User: I have a nanobody designed against an ArsR/SmtB family transcription factor from Fibrobacter sp. How does it sit on the target?

Target: MNDCSYNDKPLSLDTFFELSEFFKFFGDTTRIRIIEILLSGEISVNEIAEKLQLGQSAVSHQLRILRTAGLVKPRRVGRTVFYALDDEHIGLIFNTGLAHIMHKKGV

Starting design: QVQLVESGGGLVQAGGSLRLSCAASGSTISNYHTGWYRQAPGKERELVAAIFKGGGFTYYADSVKGRFTISRDNAKNTVYLQMNSLKPEDTAVYYCAAITISVGKSYWGQGTQVTVSS

Predicted starting complex, target first:
Amino acid sequence: MNDCSYNDKPLSLDTFFELSEFFKFFGDTTRIRIIEILLSGEISVNEIAEKLQLGQSAVSHQLRILRTAGLVKPRRVGRTVFYALDDEHIGLIFNTGLAHIMHKKGV
Amino acid sequence: QVQLVESGGGLVQAGGSLRLSCAASGSTISNYHTGWYRQAPGKERELVAAIFKGGGFTYYADSVKGRFTISRDNAKNTVYLQMNSLKPEDTAVYYCAAITISVGKSYWGQGTQVTVSS
């Protein structure tokens, strides 16, 4: 007998809102720059700040937003906090979007 | 700063193959999105293939899908473009570019000529 796990179950409006909110988090220049840096792997808050030439508090603020959104995850080692992309889907979304832009602009 | 030097271009008959190399120095190529662009006389430069920073996601222009393969050798700090089943319309100067948008930098090689005779 088929149960509720079959794919003929309609998506809820909450899922559509969640997806909309998810994409909004890519709609900020600073957050996009952070995501690009994290494509190569885990990196500390200090090093992100150095690469972007931003204050650590500004970077930490954006990382908290990204973390709350489920786009990045922290790992604490002593007094140092490292961040990585939450999973492979975040990198795929970024790169697919960038490929689209590069195709259209020839950059 | 990364410096890029392309090699592997030349004259080849239609249906033939060439492998272009983009040797990087001064920085690690895998830290960049790297693309091959081409420009024929009188035409706009176009993106041919790209290999992206991180997990090796790739992109190909429709005109080259199935014929061209981009790859990256991190040990040699080099990106390659394998070009098979070449056509006269592939004739162009091919440029390697390394791009990082987070700091707004792009770096370009000098170009290597590919000529495909019919």

Expert: It lies across the target's helices. Binder H33, I101 and S102 hydrogen-bond to target E36, while binder F52, F57 and Y59 cover the target helix from L92 to H103. Numbering is sequential along each chain. Every structure and effect here is computed rather than measured.

User: Rank the binder mutant H33M/F52Y against the start: which binds more strongly?

Expert: The start, by a wide predicted margin, so it remains the running best. H33 hydrogen-bonds to target E36, and F52 rests on target N95, L98, A99 and M102. The mutant cannot be placed reliably, and either edit could be responsible.

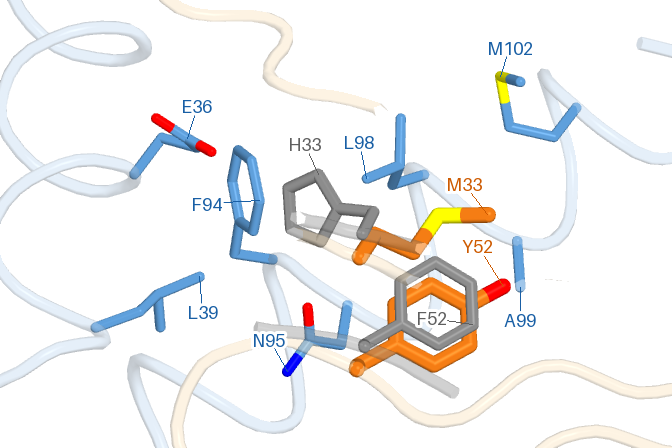
H33M/F52Y near target E36, N95, L98 and M102, with old side chains gray, new ones orange and target residues blue. Here and below, any dashes link polar atoms that lie close in one sampled model; only those that persist from model to model count as bonds in the text.

User: I'm deciding whether to order K53R/G54L. Does it bind better or worse?

Expert: Far worse; predicted binding drops. K53 hydrogen-bonds to the backbone of target E36, and G54 grazes target L39 and S40. Leucine might crowd that spot, but the mutant's placement is too uncertain to tell.

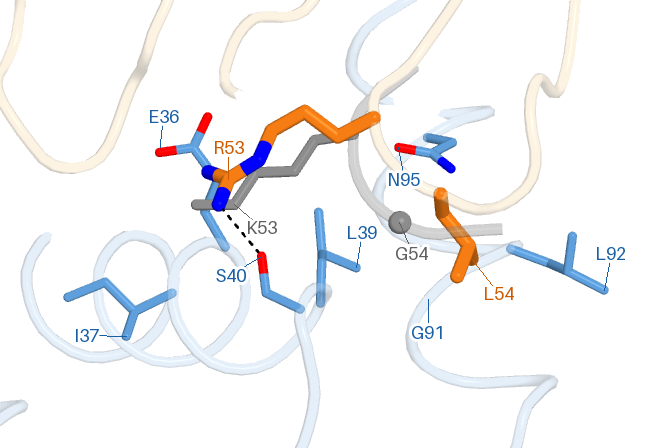
K53R/G54L near target E36, L39 and S40.

User: Can you tell me whether F52L/G54L damages the interface?

Expert: Yes, predicted binding suffers badly, and no dependable arrangement emerges. Losing the aromatic ring over target L98 and M102 may hurt, as may replacing the tiny glycine.

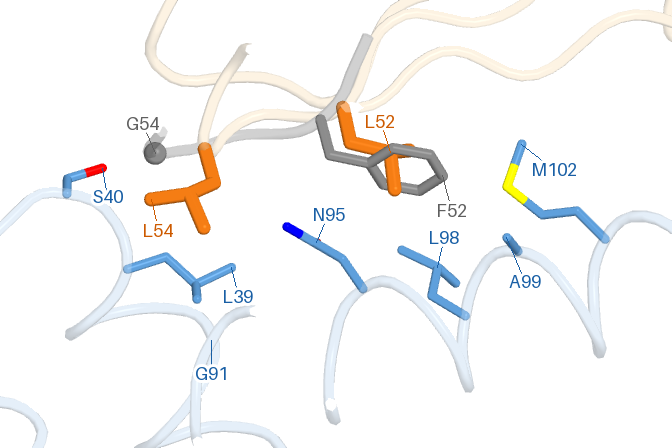
F52L/G54L near target L39, N95, L98 and M102.

User: Which binds more strongly, S30K/G54S or the running best?

Expert: The running best is predicted to. S30 has no lasting contact, and G54 only brushes target L39 and S40. With the mutant's position unresolved, the contacts don't explain the loss.

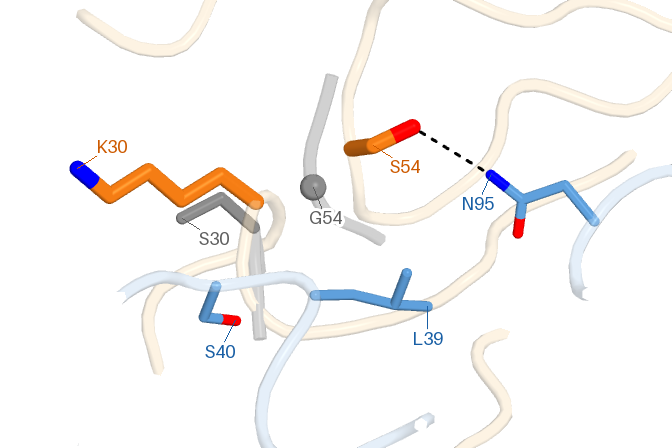
S30K/G54S with target L39, S40 and N95.

User: If I order K53L, should I expect better or worse binding?

Expert: Better; predicted binding improves, and K53L joins the running best. Leucine gives up lysine's hydrogen bond to the target E36 backbone, but lies against target E36 and L39 while its own backbone bonds to target N95. A nonpolar side chain plausibly suits L39. Binder I99 and W108 also gain contact with target M102 and V107, respectively.

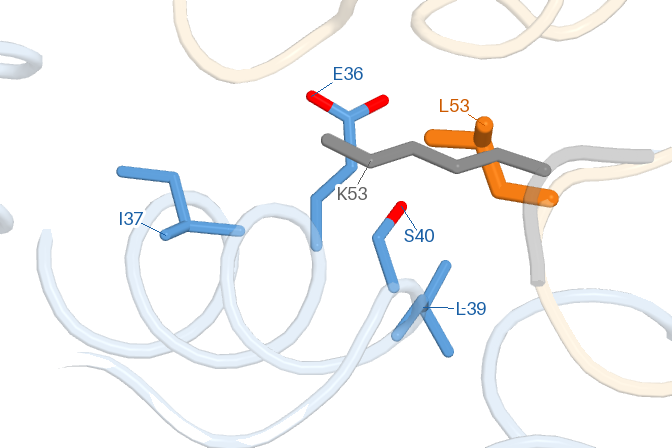
K53L near target E36, L39 and S40.

User: Does I99F/S102A damage the interface?

Expert: No, predicted binding holds, though the running best stays unchanged. F99 keeps target M102 but loses V107. A102 lacks serine's side-chain hydrogen bond to target E36, yet keeps the backbone bonds to target R33 and E36, suggesting the hydroxyl is dispensable.

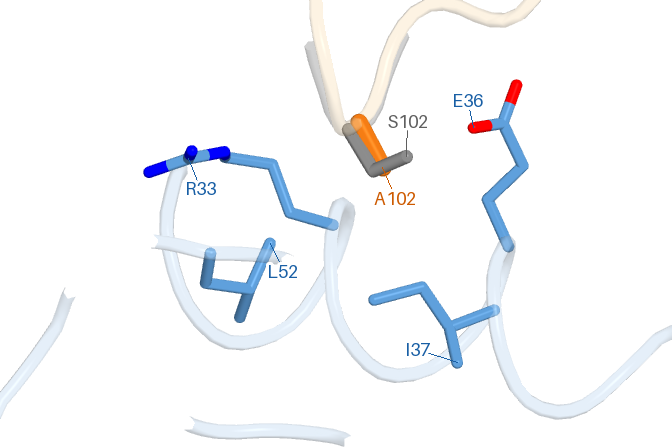
S102A near target R33, E36 and I37.

User: How does Y59V rank against the running best?

Expert: The running best is predicted to be stronger. Tyrosine touches target A99 and hydrogen-bonds to target H103, whereas the short valine reaches only A99. Reach appears to matter here.

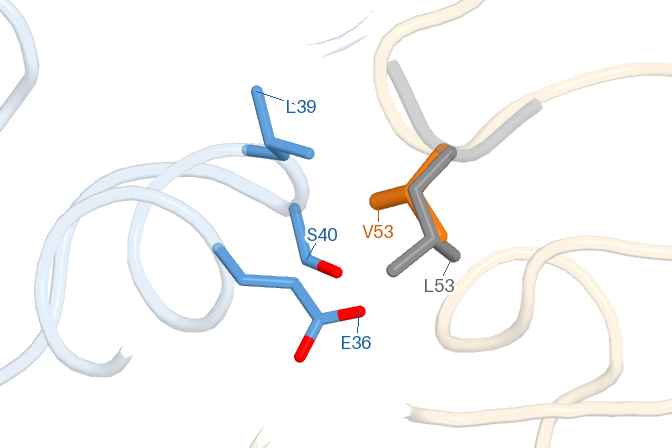
L53V near target E36, L39 and S40.

User: Before settling that comparison, would L53V/Y59R bind better or worse?

Expert: Far worse, by prediction, with no trustworthy placement. The pair shortens the leucine against target L39 and replaces the ring on target A99 and H103 with a flexible, charged chain. Either could be costly. Neither this mutant nor Y59V is carried forward.

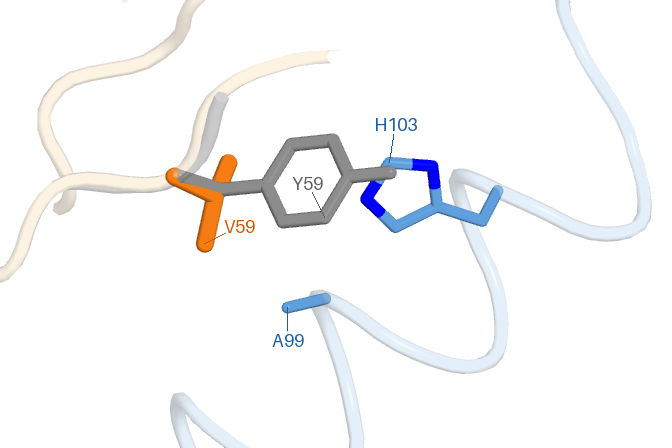
Y59V near target A99 and H103.

User: Would L53R/F57Y harm the interface?

Expert: Yes, predicted binding suffers. R53 keeps leucine's contacts and adds a hydrogen bond to target S40, while Y57 trades target T96 for L92. Both edits add polarity, which may suit this surface poorly, but their effects can't be separated.

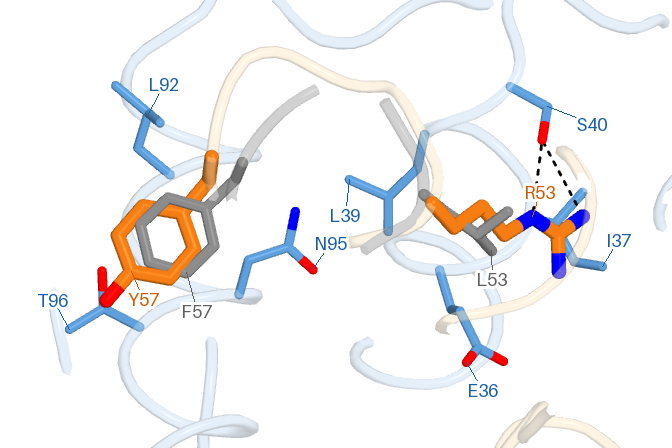
L53R/F57Y near target L39, S40, L92 and T96.

User: Rank S102A/V103L against the running best.

Expert: The mutant is predicted to be stronger, and both edits carry forward alongside K53L. A102 loses the hydroxyl's bond to target E36 but retains the backbone bonds to target R33 and E36. L103 just grazes target K51, where valine has no stable contact. These small changes don't clearly explain the gain.

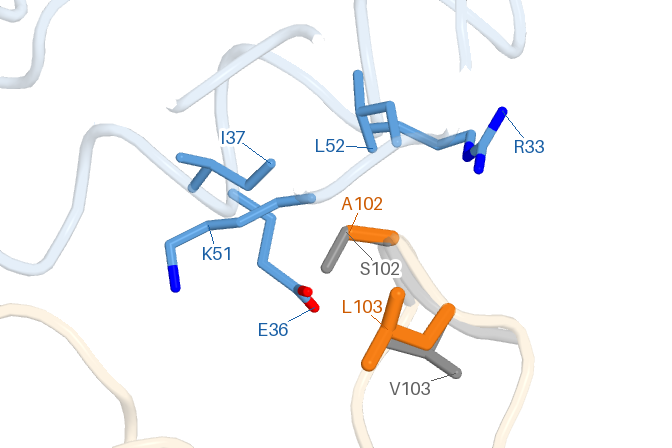
S102A/V103L near target R33, E36, I37 and K51.

User: I'm considering ordering T100R. Better or worse?

Expert: Worse; predicted binding drops. Threonine hydrogen-bonds to target E36. Arginine forms a salt bridge there and bonds to target S40 and the I37 backbone, but binder L47, L53 and I99 each lose packing. Accommodating the long side chain may cost more than its bonds return.

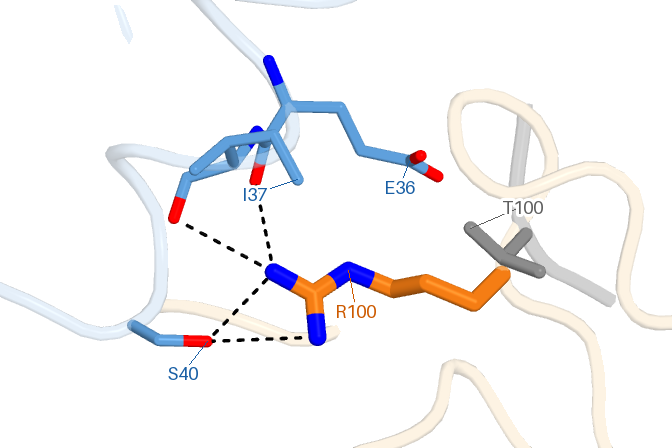
T100R near target E36, I37 and S40.

User: Is I99F/I101R damaging?

Expert: Yes, predicted binding suffers greatly. Both isoleucines touch target L98, and neither replacement does. R101 keeps its backbone bond to target E36 and reaches the target V107 backbone, but a charged chain probably substitutes poorly for hydrophobic packing.

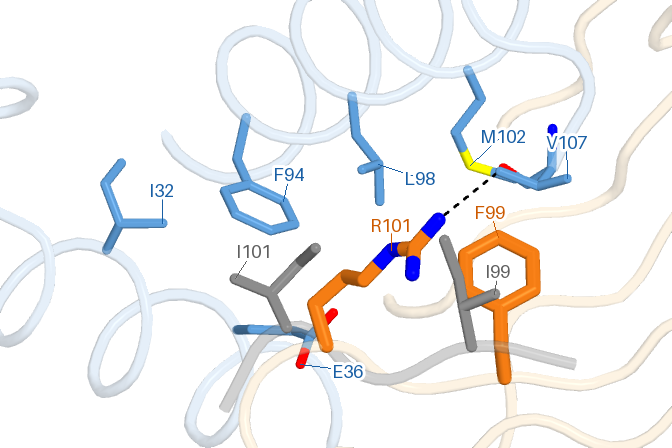
I99F/I101R near target E36, L98, M102 and V107.

User: Which is stronger, F57R or the running best?

Expert: The running best, as modelled. Phenylalanine spans target L92, N95 and T96, while arginine keeps only L92. Binder F52 also loses target M102, and binder L53 its bond to target N95, so the ring may steady the whole CDR2 loop.

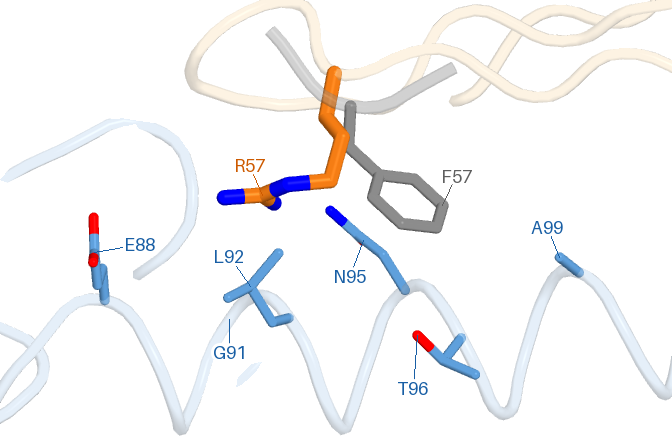
F57R near target L92, N95 and T96.

User: Would ordering L53S get me better or worse binding?

Expert: Much worse; predicted binding falls steeply. Serine only skims the target, losing leucine's packing on target E36 and L39 and the backbone bond to target N95. It seems too small and polar to fill this site.

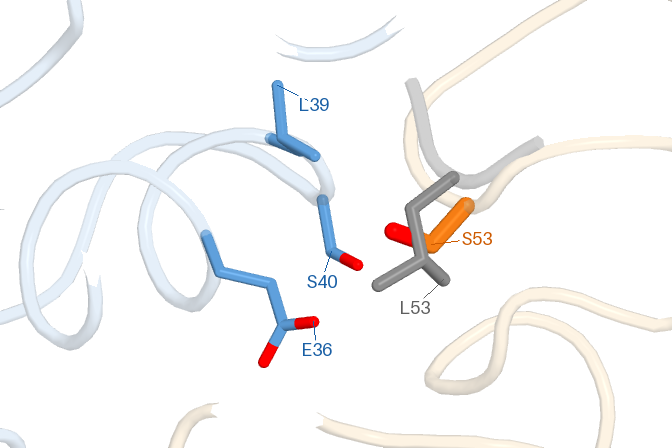
L53S near target E36, L39 and S40.

User: Can you say whether L53H/Y59H hurts the interface?

Expert: Yes, binding is predicted to suffer severely. H53 hydrogen-bonds to target S40 and the E36 backbone but loses the bond to target N95. H59 keeps target A99 and loses H103, as valine does at that position. Either loss could contribute.

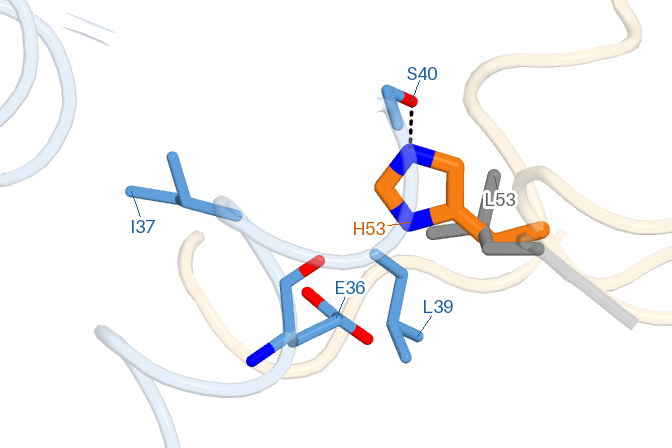
L53H near target E36, L39 and S40.

User: Rank G54P/S106L against the running best.

Expert: The mutant appears stronger in the prediction and becomes the running best. L106 gains hydrophobic contact with target V107, which serine lacks. P54 only brushes target L39 and S40, though proline may stiffen the loop. Neither edit can take sole credit.

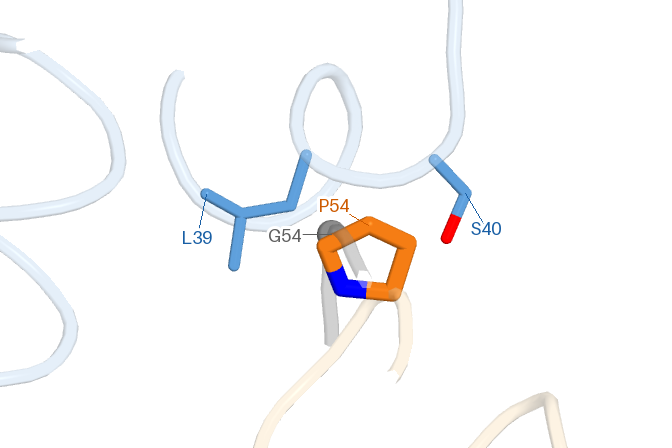
G54P near target L39 and S40.

User: I might order L53Y/L103E. Does it bind better or worse?

Expert: Far worse, by prediction. Y53 keeps target L39 and hydrogen-bonds to target S40, but loses the backbone bond to target N95, perhaps because of its bulk. E103 loses leucine's faint contact with target K51 and forms no lasting salt bridge.

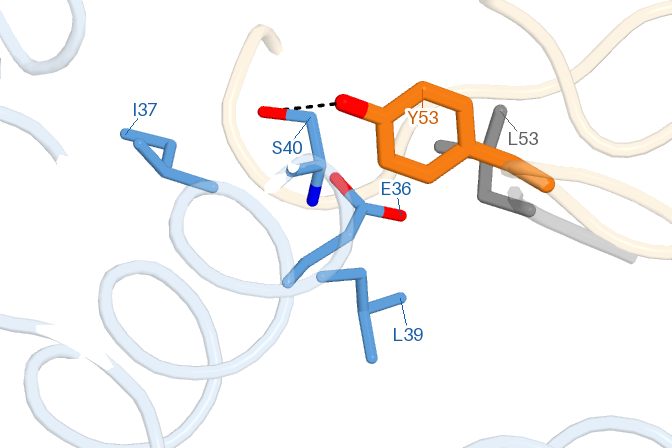
L53Y near target E36, L39 and S40.

User: Does T34I/F57Y damage the interface?

Expert: No, binding is expected to hold, and the running best stays. Binder position 34 has no steady contact either way. Y57 keeps target N95 and loses L92, with a hydrogen bond to target T96 possibly compensating.

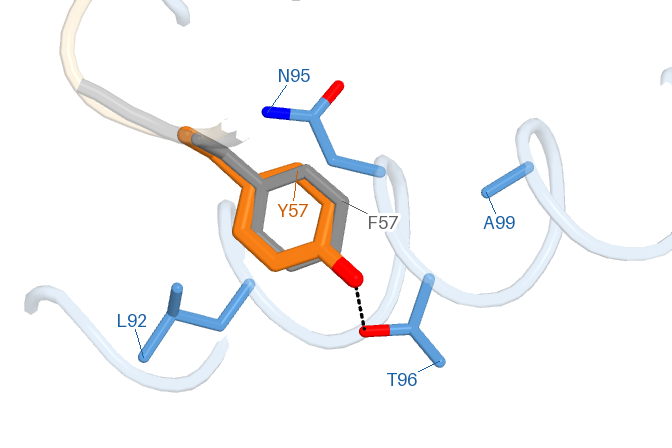
F57Y near target L92, N95 and T96.

User: Which binds more strongly, I101N/L106M or the running best?

Expert: The running best, by a large predicted margin. I101 lies against target E36 and L98, and L106 against target V107, whereas the mutant has no reliable placement. Polar asparagine beside L98 is a plausible cause, though methionine may contribute.

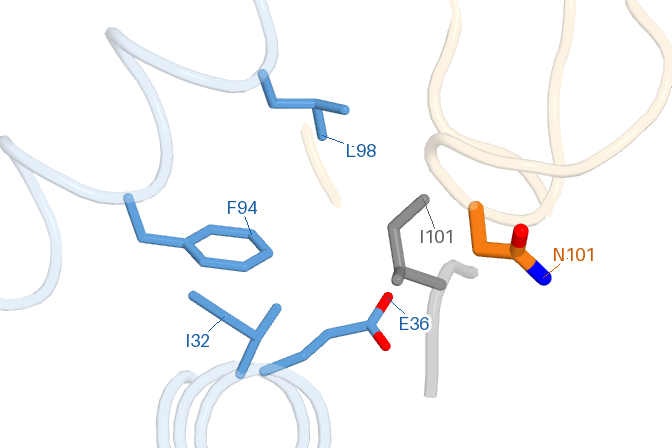
I101N near target I32, E36, F94 and L98.

User: Which design is best overall?

Expert: The one carrying K53L/G54P/S102A/V103L/S106L. It has a confidently modelled interface and is predicted to bind far better than the start.

Final design: QVQLVESGGGLVQAGGSLRLSCAASGSTISNYHTGWYRQAPGKERELVAAIFLPGGFTYYADSVKGRFTISRDNAKNTVYLQMNSLKPEDTAVYYCAAITIALGKLYWGQGTQVTVSS

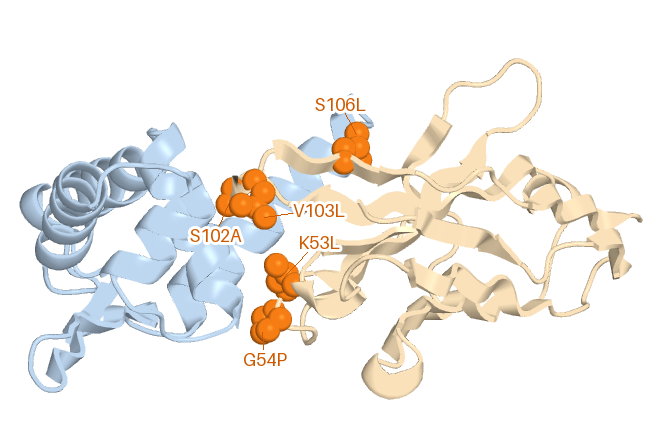
The whole final complex, with the target pale blue, the binder pale orange and side chains that differ from the start as orange spheres.

User: What does this target want from a binder?

Expert: The predictions favor aromatic and hydrophobic cover along the target helix from L92 to H103, supplied by binder F52, F57, Y59, I99 and I101. Tyrosine appears tolerable at 57, while position 59 does best with a side chain that reaches target H103. At binder 53, beside target L39, leucine outperforms both lysine and serine in direct comparisons.

Target E36 is the polar anchor, held by binder H33, T100 and the backbone of 101 and 102, where alanine suffices at 102. The binder pairs A102/L103 and P54/L106 are favored as pairs, with L106 extending the contact to target V107.

The predictions disfavor arginine at binder 57 or 100 and shrinking 53 or 59. Mutants that replace F52 or put a polar residue at 101 also fare badly, though always with a second edit. Added hydrogen bonds and salt bridges are no guarantee of improvement when the surrounding packing is lost.